The starting design is a nanobody modeled against cytochrome c from Mesorhizobium soli.

Target sequence: MFVLLAAAFPACILAAQERPNGQEEFRTYCASCHGISGRGNGIMAELLVKKPADLTVLAKNNGGRFPQDKVIATIDGRVEVAGHGAREMPVWGKIFRSDHEATNSAVSAEDRILALAYYIRSIQQR

Starting nanobody: QVQLQESGGGLVQAGGSLRLTCALSERILSFISMGWFRQPPGKEREFVASLFWPLNLTHYTDSVKGRFTISRDNAENTLYLQMNSLKTEDTAVYYCAASRKPAFVYAEQYDYWGQGTQVTVSS

The predicted pose of the binder on its target:
């Protein structure tokens, strides 16, 4: 008597999840300046001429709407951001692209930037 | 495998100078943070200097500020620590360290370490 009642989910479900973790990427690359909570109080903040931005108030300071395209462009380094100074924030787009080429990673620089932007969106104050 | 090798340590009189060199087995441009730490006799390892390359940002522990300079030479794949006006309390084993991620004053932020070079400052 063979009981094959296991509804086998396809194995491909387990292999499909190659997404960067936005919280982990933030903790790794951003928190040293912006702080773990994103409030601009990281351990490197005292070395900077300008205090790192409080990333939890971006939506509040933009009429309640999270400025996603501007955040993506800022992380990428395509746009200088008032309040940061050009010399006060790394050009993460360039760094991540160089890392991607060097490591032959399946995760693109663009995916990492998006994951960061979504994480920053998730920590907005009401 | 990443390897870091310090050199340039030795015995020097107080007031003298030494230049420590850290040779890397990989391109130095692969590391966005580099640092120097030291372990005085009978004490725990302590921070000396750091270089955060993307912003060309350097930081020094207070006791060496104005006397020590961290720098790097990308073509030679080398990190330096220029130590001037040496004092007996600068006596320690000096270690270079590197990270592919932002790192600052905490040793646990650095993933790659050299073997150390002895600096002894006599009075």
């Amino acid at each position: 008597m063979f009981v094959l009642l296991a509804a086998a989910f396809p194995a491909c479900i387990l292999a499909a999840q190659e997404r960067p973790n936005g919280q982990e990427e933030f903790r790794t690359y951003c928190a040293s300046c912006h702080g773990i909570s994103g409030r601009g109080n990281g351990i490197m903040a005292e070395l900077l001429v300008k205090k790192p931005a409080d990333l939890t108030v971006l939506a509040k300071n933009n009429g309640g709407r999270f400025p996603q395209d501007k955040v993506i462009a800022t992380i990428d380094g395509r746009v200088e951001v008032a309040g940061h100074g050009a010399r006060e924030m790394p050009v993460w787009g360039k760094i991540f692209r160089s890392d991607h080429e060097a490591t032959n990673s399946a995760v693109s620089a663009e995916d990492r930037i998006l994951a960061l932007a979504y994480y920053i969106r998730s920590i907005q104050q009401r | 495998q990443v390897q870091l090798q310090e050199s340039g340590g030795g015995l020097v009189q107080a007031g003298g100078s030494l230049r420590l060199t850290c040779a890397l087995s990989e391109r130095i441009l692969s590391f966005i943070s580099m640092g120097w730490f030291r372990q005085p006799p009978g004490k725990e390892r302590e921070f000396v200097a750091s270089l955060f390359w993307p912003l060309n940002l350097t930081h020094y522990t207070d006791s060496v500020k104005g006397r020590f300079t961290i720098s790097r030479d990308n073509a030679e794949n080398t990190l330096y620590l220029q130590m001037n006006s040496l004092k007996t309390e600068d006596t320690a084993v000096y270690y270079c360290a590197a990270s592919r991620k932002p790192a600052f004053v905490y040793a646990e932020q650095y993933d790659y370490w050299g073997q150390g070079t002895q600096v002894t400052v006599s009075s």

Residues are numbered sequentially along each chain, not by an antibody scheme. The nanobody's CDR2 lies across target loop residues M44, L47 and E88 to P90, and reaches helical I95. CDR3 meets the target's helical T28 and Y29 and loop residues I43, M44 and L47, while I32 of CDR1 rests against target W92. All structures here are computed, so read every effect on binding as a prediction, not a measurement.

Each variant is built on and compared with the reference, the best design so far. Substitutions are always in the nanobody.

What does H59->L do in CDR2? It is predicted to impair binding. Leucine touches target L47 as histidine does, but nanobody L57 and F104 lose that residue, and F52 loses target M44. The histidine may help organize its neighbors, which a greasier side chain need not do.

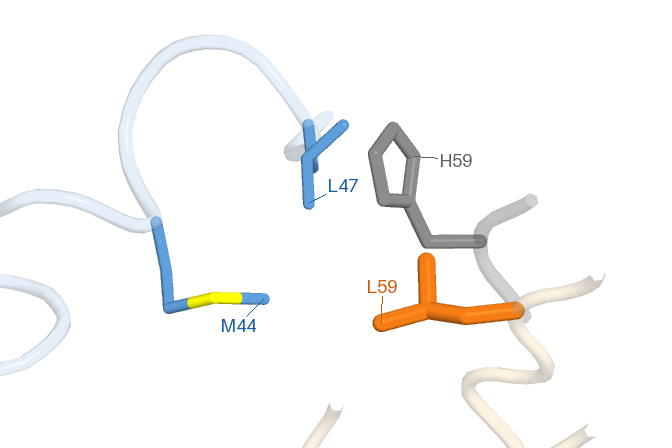
H59->L near target M44 and L47, with the old side chain gray, the new one orange and target residues blue. Each close-up shows one of several predicted models, with close polar atoms joined by dashes; only those that persist from model to model count as bonds in the text.

How does P102->W fare in CDR3? Predicted binding is greatly reduced. Proline sits against target Y29, whereas the tryptophan variant has no reliable placement on the target. The large indole probably exceeds the available space.

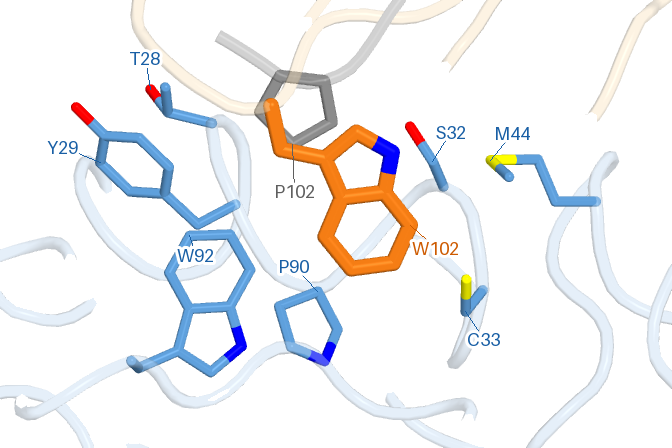
P102->W with target residues including Y29, M44 and W92.

What about L55->F + L57->N in CDR2? This variant ranks far lower. The leucines cover target E88 to P90 and L47, respectively, and without them no convincing complex emerges. Added bulk at 55 or polarity at 57 could be responsible, but the pair does not separate them.

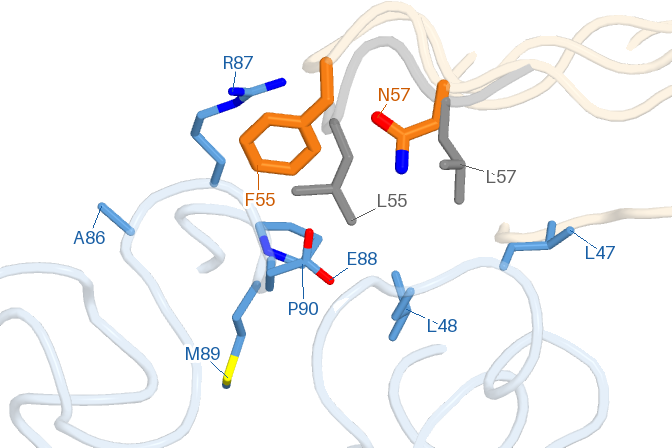
L55->F + L57->N laid onto the reference pose, near target L47, L48 and E88 to P90.

What happens with F52->Y + L55->Q in the same loop? The pair is predicted to bind much worse. Nanobody F52 normally contacts target M44 and P90, with L55 also on P90, but the variant's position is uncertain. Both substitutions bring polar groups to a largely nonpolar patch, a plausible cost that cannot be assigned to either alone.

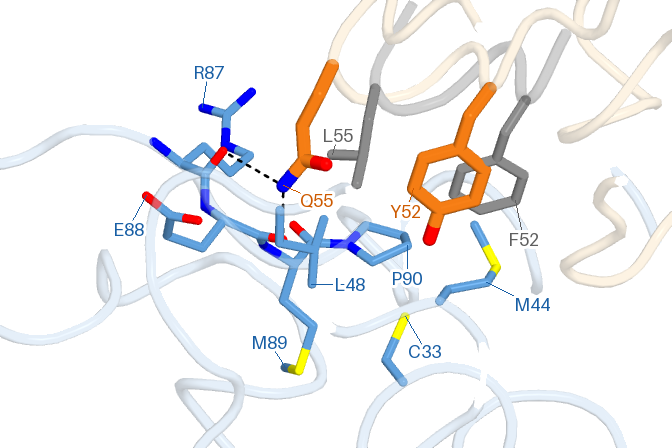
F52->Y + L55->Q near target M44 and E88 to P90.

And F52->M + L55->W? These are predicted to impair binding severely, again leaving no dependable pose. Both side chains stay hydrophobic, but a flexible chain replaces the ring at 52 and a large ring replaces leucine at 55. Hydrophobicity alone seems insufficient around target M44 and P90.

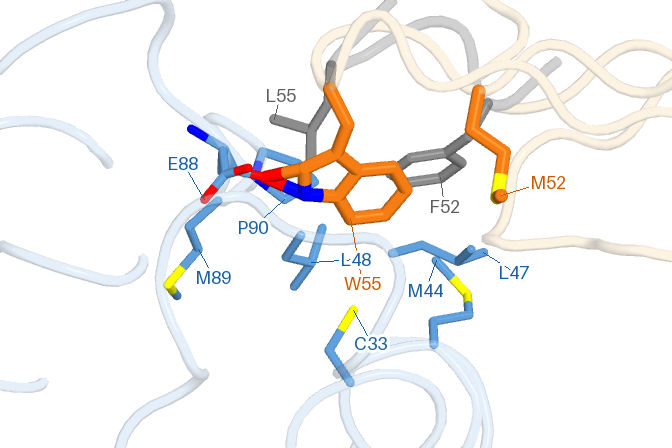
F52->M + L55->W near target M44 and E88 to P90.

What follows from P102->A? The variant ranks lower. Proline's contact with target Y29 gives way to a hydrogen bond between the backbones of alanine and target T28, and nanobody W53 gains a contact with target I95. These gains apparently do not repay the lost nonpolar packing.

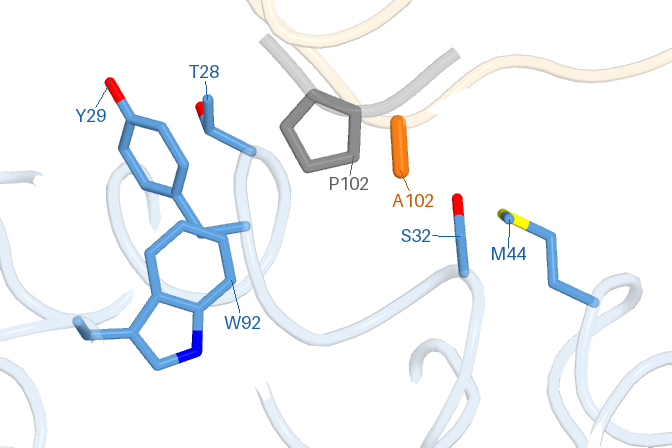
P102->A with target T28, Y29 and W92.

How does F31->H + W53->V, spanning CDR1 and CDR2, compare? Predicted binding is improved, and this becomes the reference. Neither position touches the target steadily, before or after. Elsewhere, nanobody L57 gains target L48, while Y106 loses target I43. Replacing two bulky aromatics may let the loops settle differently, but the contacts give no clear explanation and neither substitution can be credited alone.

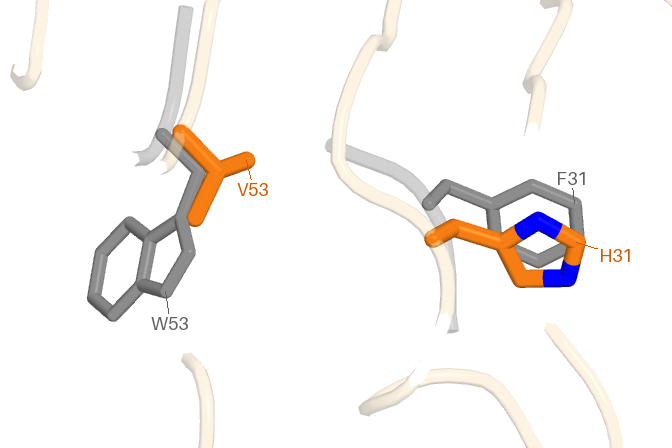
F31->H + W53->V, with no target residue close enough to draw.

What is the effect of L55->I? Predicted binding is essentially unchanged, so leucine stays. Isoleucine covers the same target residues, E88, M89 and P90. With size and nonpolar character preserved, the position of the branch seems to matter little.

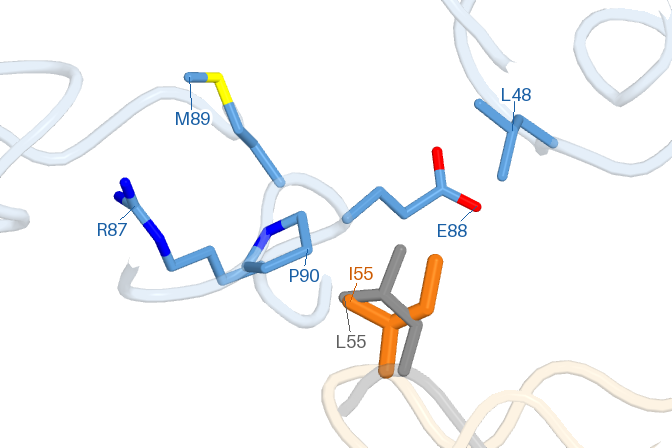
L55->I beside target E88, M89 and P90.

What does F52->L do on its own? It is predicted to bind far worse. Phenylalanine spans target M44 and P90, while the leucine variant cannot be placed with confidence. This single substitution suggests that the broad, flat ring supplies a fit that a smaller aliphatic group cannot.

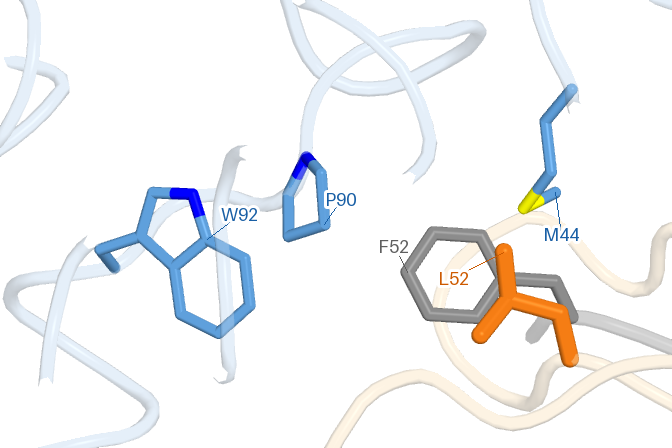
F52->L with target M44, P90 and W92.

How does L57->Y turn out in CDR2? It ranks lower. Leucine contacts target L48 in this reference, and tyrosine reaches both L47 and L48. Touching more residues is no guarantee of a better fit, and a rigid ring may suit these two leucines less well than an aliphatic chain.

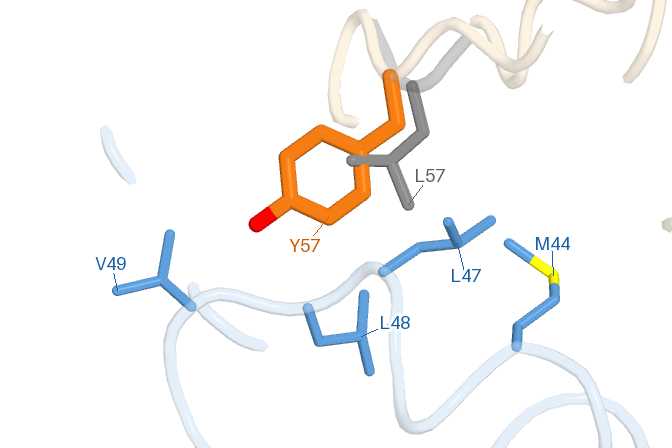
L57->Y near target M44, L47 and L48.

What about F104->S in CDR3? Predicted binding is reduced. Phenylalanine lies against target I43, M44 and L47, whereas serine only grazes M44. Nanobody Y106 regains target I43, but that apparently cannot compensate for a small polar residue leaving much of this hydrophobic patch uncovered.

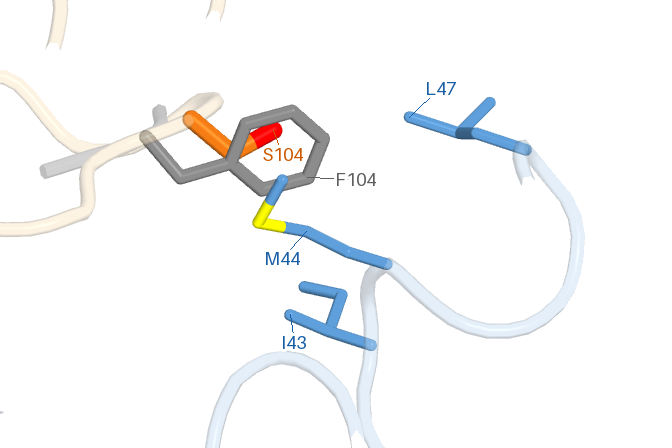
F104->S with target I43, M44 and L47.

How does R27->Y fare in CDR1? It ranks about level with the reference and is not kept. Arginine only brushes target A102, and tyrosine makes no lasting contact. This position seems too peripheral for the lost charge or added ring to count.

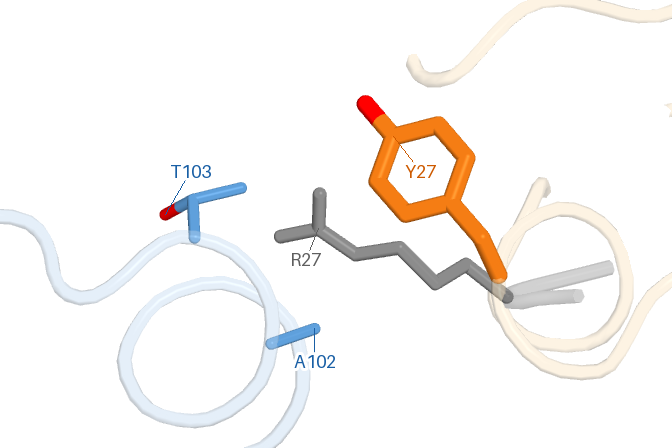
R27->Y near target A102 and T103.

What happens with L55->E? It is predicted to impair binding greatly. Leucine's contacts with target E88, M89 and P90 give way to a complex with no trustworthy arrangement. A carboxylate would be costly to bury against methionine and proline, and might also be repelled by target E88.

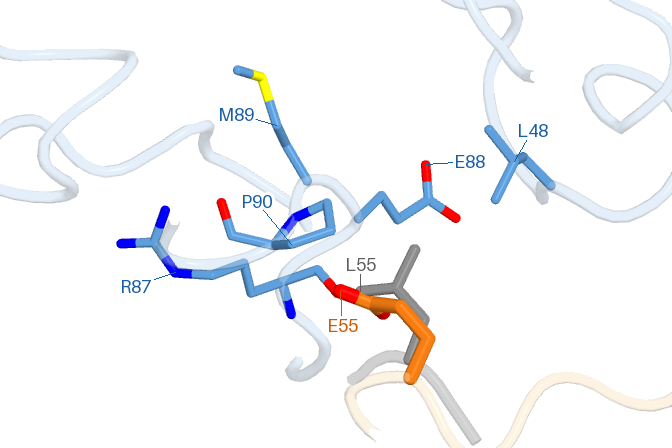
L55->E laid onto the reference pose, near target E88, M89 and P90.

What does P102->V do? It is predicted to improve binding and joins the reference. Valine keeps proline's contact with target Y29 and adds W92. Nanobody I32 also gains target Y29, and R100 gains target T103. Taken with the alanine and tryptophan results, this suggests room for a compact, branched hydrophobic group between the target's two aromatics.

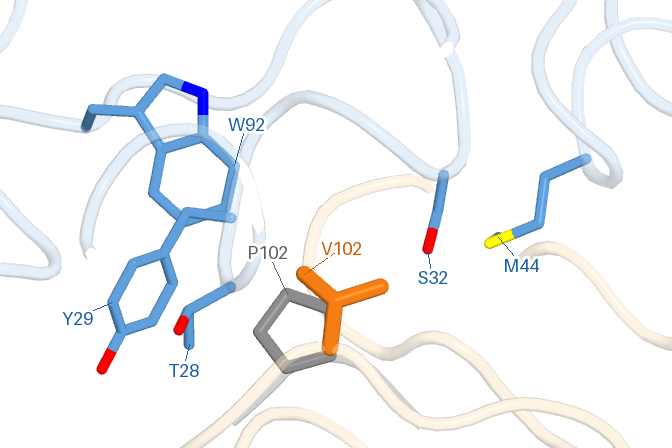
P102->V with target Y29, M44 and W92.

How does L55->I behave with V102 in place? Predicted binding is again about the same, and the reference keeps leucine. Isoleucine holds target E88 and P90 but this time loses M89, a difference that seems to carry little weight.

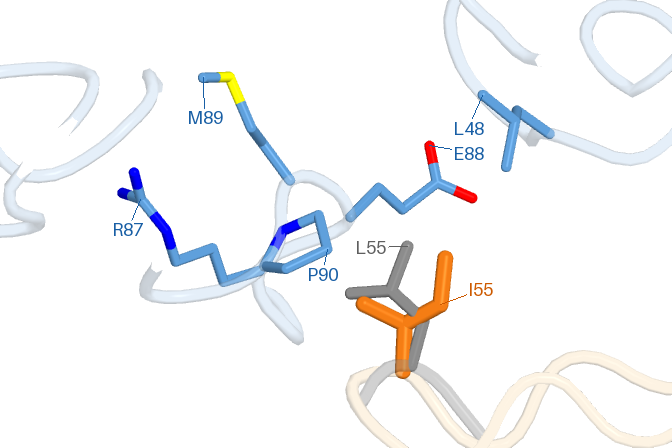
L55->I near target L48 and E88 to P90.

And L57->F? This variant ranks far lower. Leucine now touches both target L47 and L48, while phenylalanine retains only L47. Nanobody L55 also loses target M89, although I32 gains target I95. As with tyrosine, a ring seems to fit poorly here, though the contacts do not establish why phenylalanine costs more.

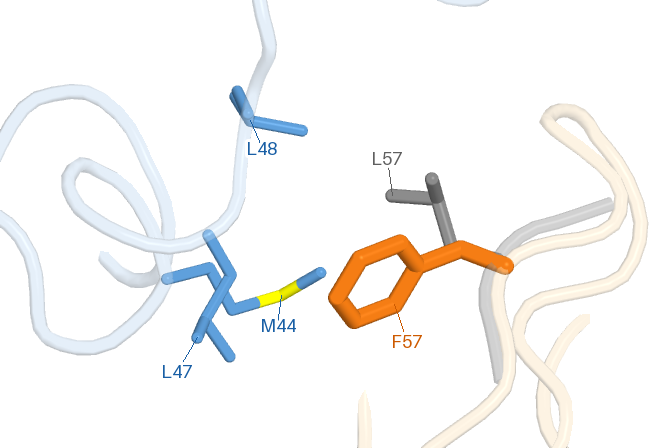
L57->F with target M44, L47 and L48.

What is the effect of I28->T in CDR1? The variant is predicted to bind better and becomes the reference. Isoleucine has no steady contact, whereas threonine forms a hydrogen bond with target S98. Neighboring nanobody L29 now rests against target K94 and S98 and hydrogen-bonds to S98 through its backbone. Threonine keeps the beta branch while adding a hydroxyl, which plausibly helps seat CDR1 on this polar stretch of helix.

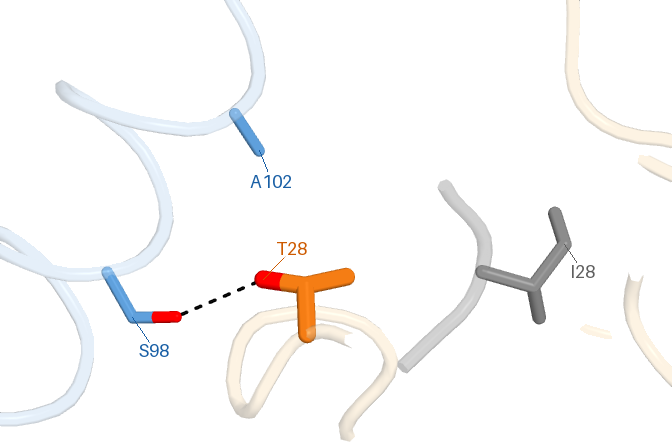
I28->T near target S98 and A102, with the earlier nanobody laid onto the new pose.

The best design overall carries I28->T + F31->H + W53->V + P102->V. It ranks far higher than the start, and its predicted interface is moderately confident. In that model, nanobody S30 also hydrogen-bonds to target D99, and R100 forms a salt bridge with the same aspartate.

Final nanobody: QVQLQESGGGLVQAGGSLRLTCALSERTLSHISMGWFRQPPGKEREFVASLFVPLNLTHYTDSVKGRFTISRDNAENTLYLQMNSLKTEDTAVYYCAASRKVAFVYAEQYDYWGQGTQVTVSS

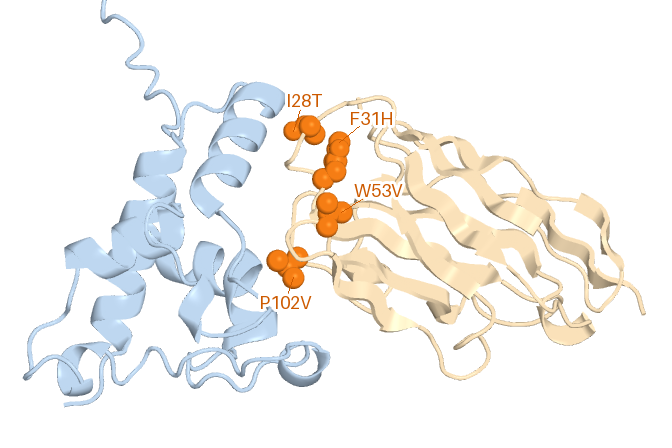
The whole final complex, with the target pale blue, the nanobody pale orange and side chains that differ from the start as orange spheres.

What does this target want from a binder? The predictions favor a closely fitted hydrophobic center. On the nanobody, that means phenylalanine at 52 over target M44 and P90, leucine or isoleucine at 55 along target E88 to P90, and leucine at 57 against target L47 and L48, with histidine kept at 59. In CDR3, they favor valine at 102 beside target Y29 and phenylalanine at 104 over target I43, M44 and L47. At the polar edge, threonine at 28 suits target S98, and H31 and V53 are supported only as a pair.

The predictions argue against a smaller aliphatic residue at 52, negative charge at 55, aromatic rings at 57, leucine at 59, too little or too much bulk at 102, and a small polar residue at 104. They favor matching each side chain's size and shape to its site over simply making it larger or more hydrophobic.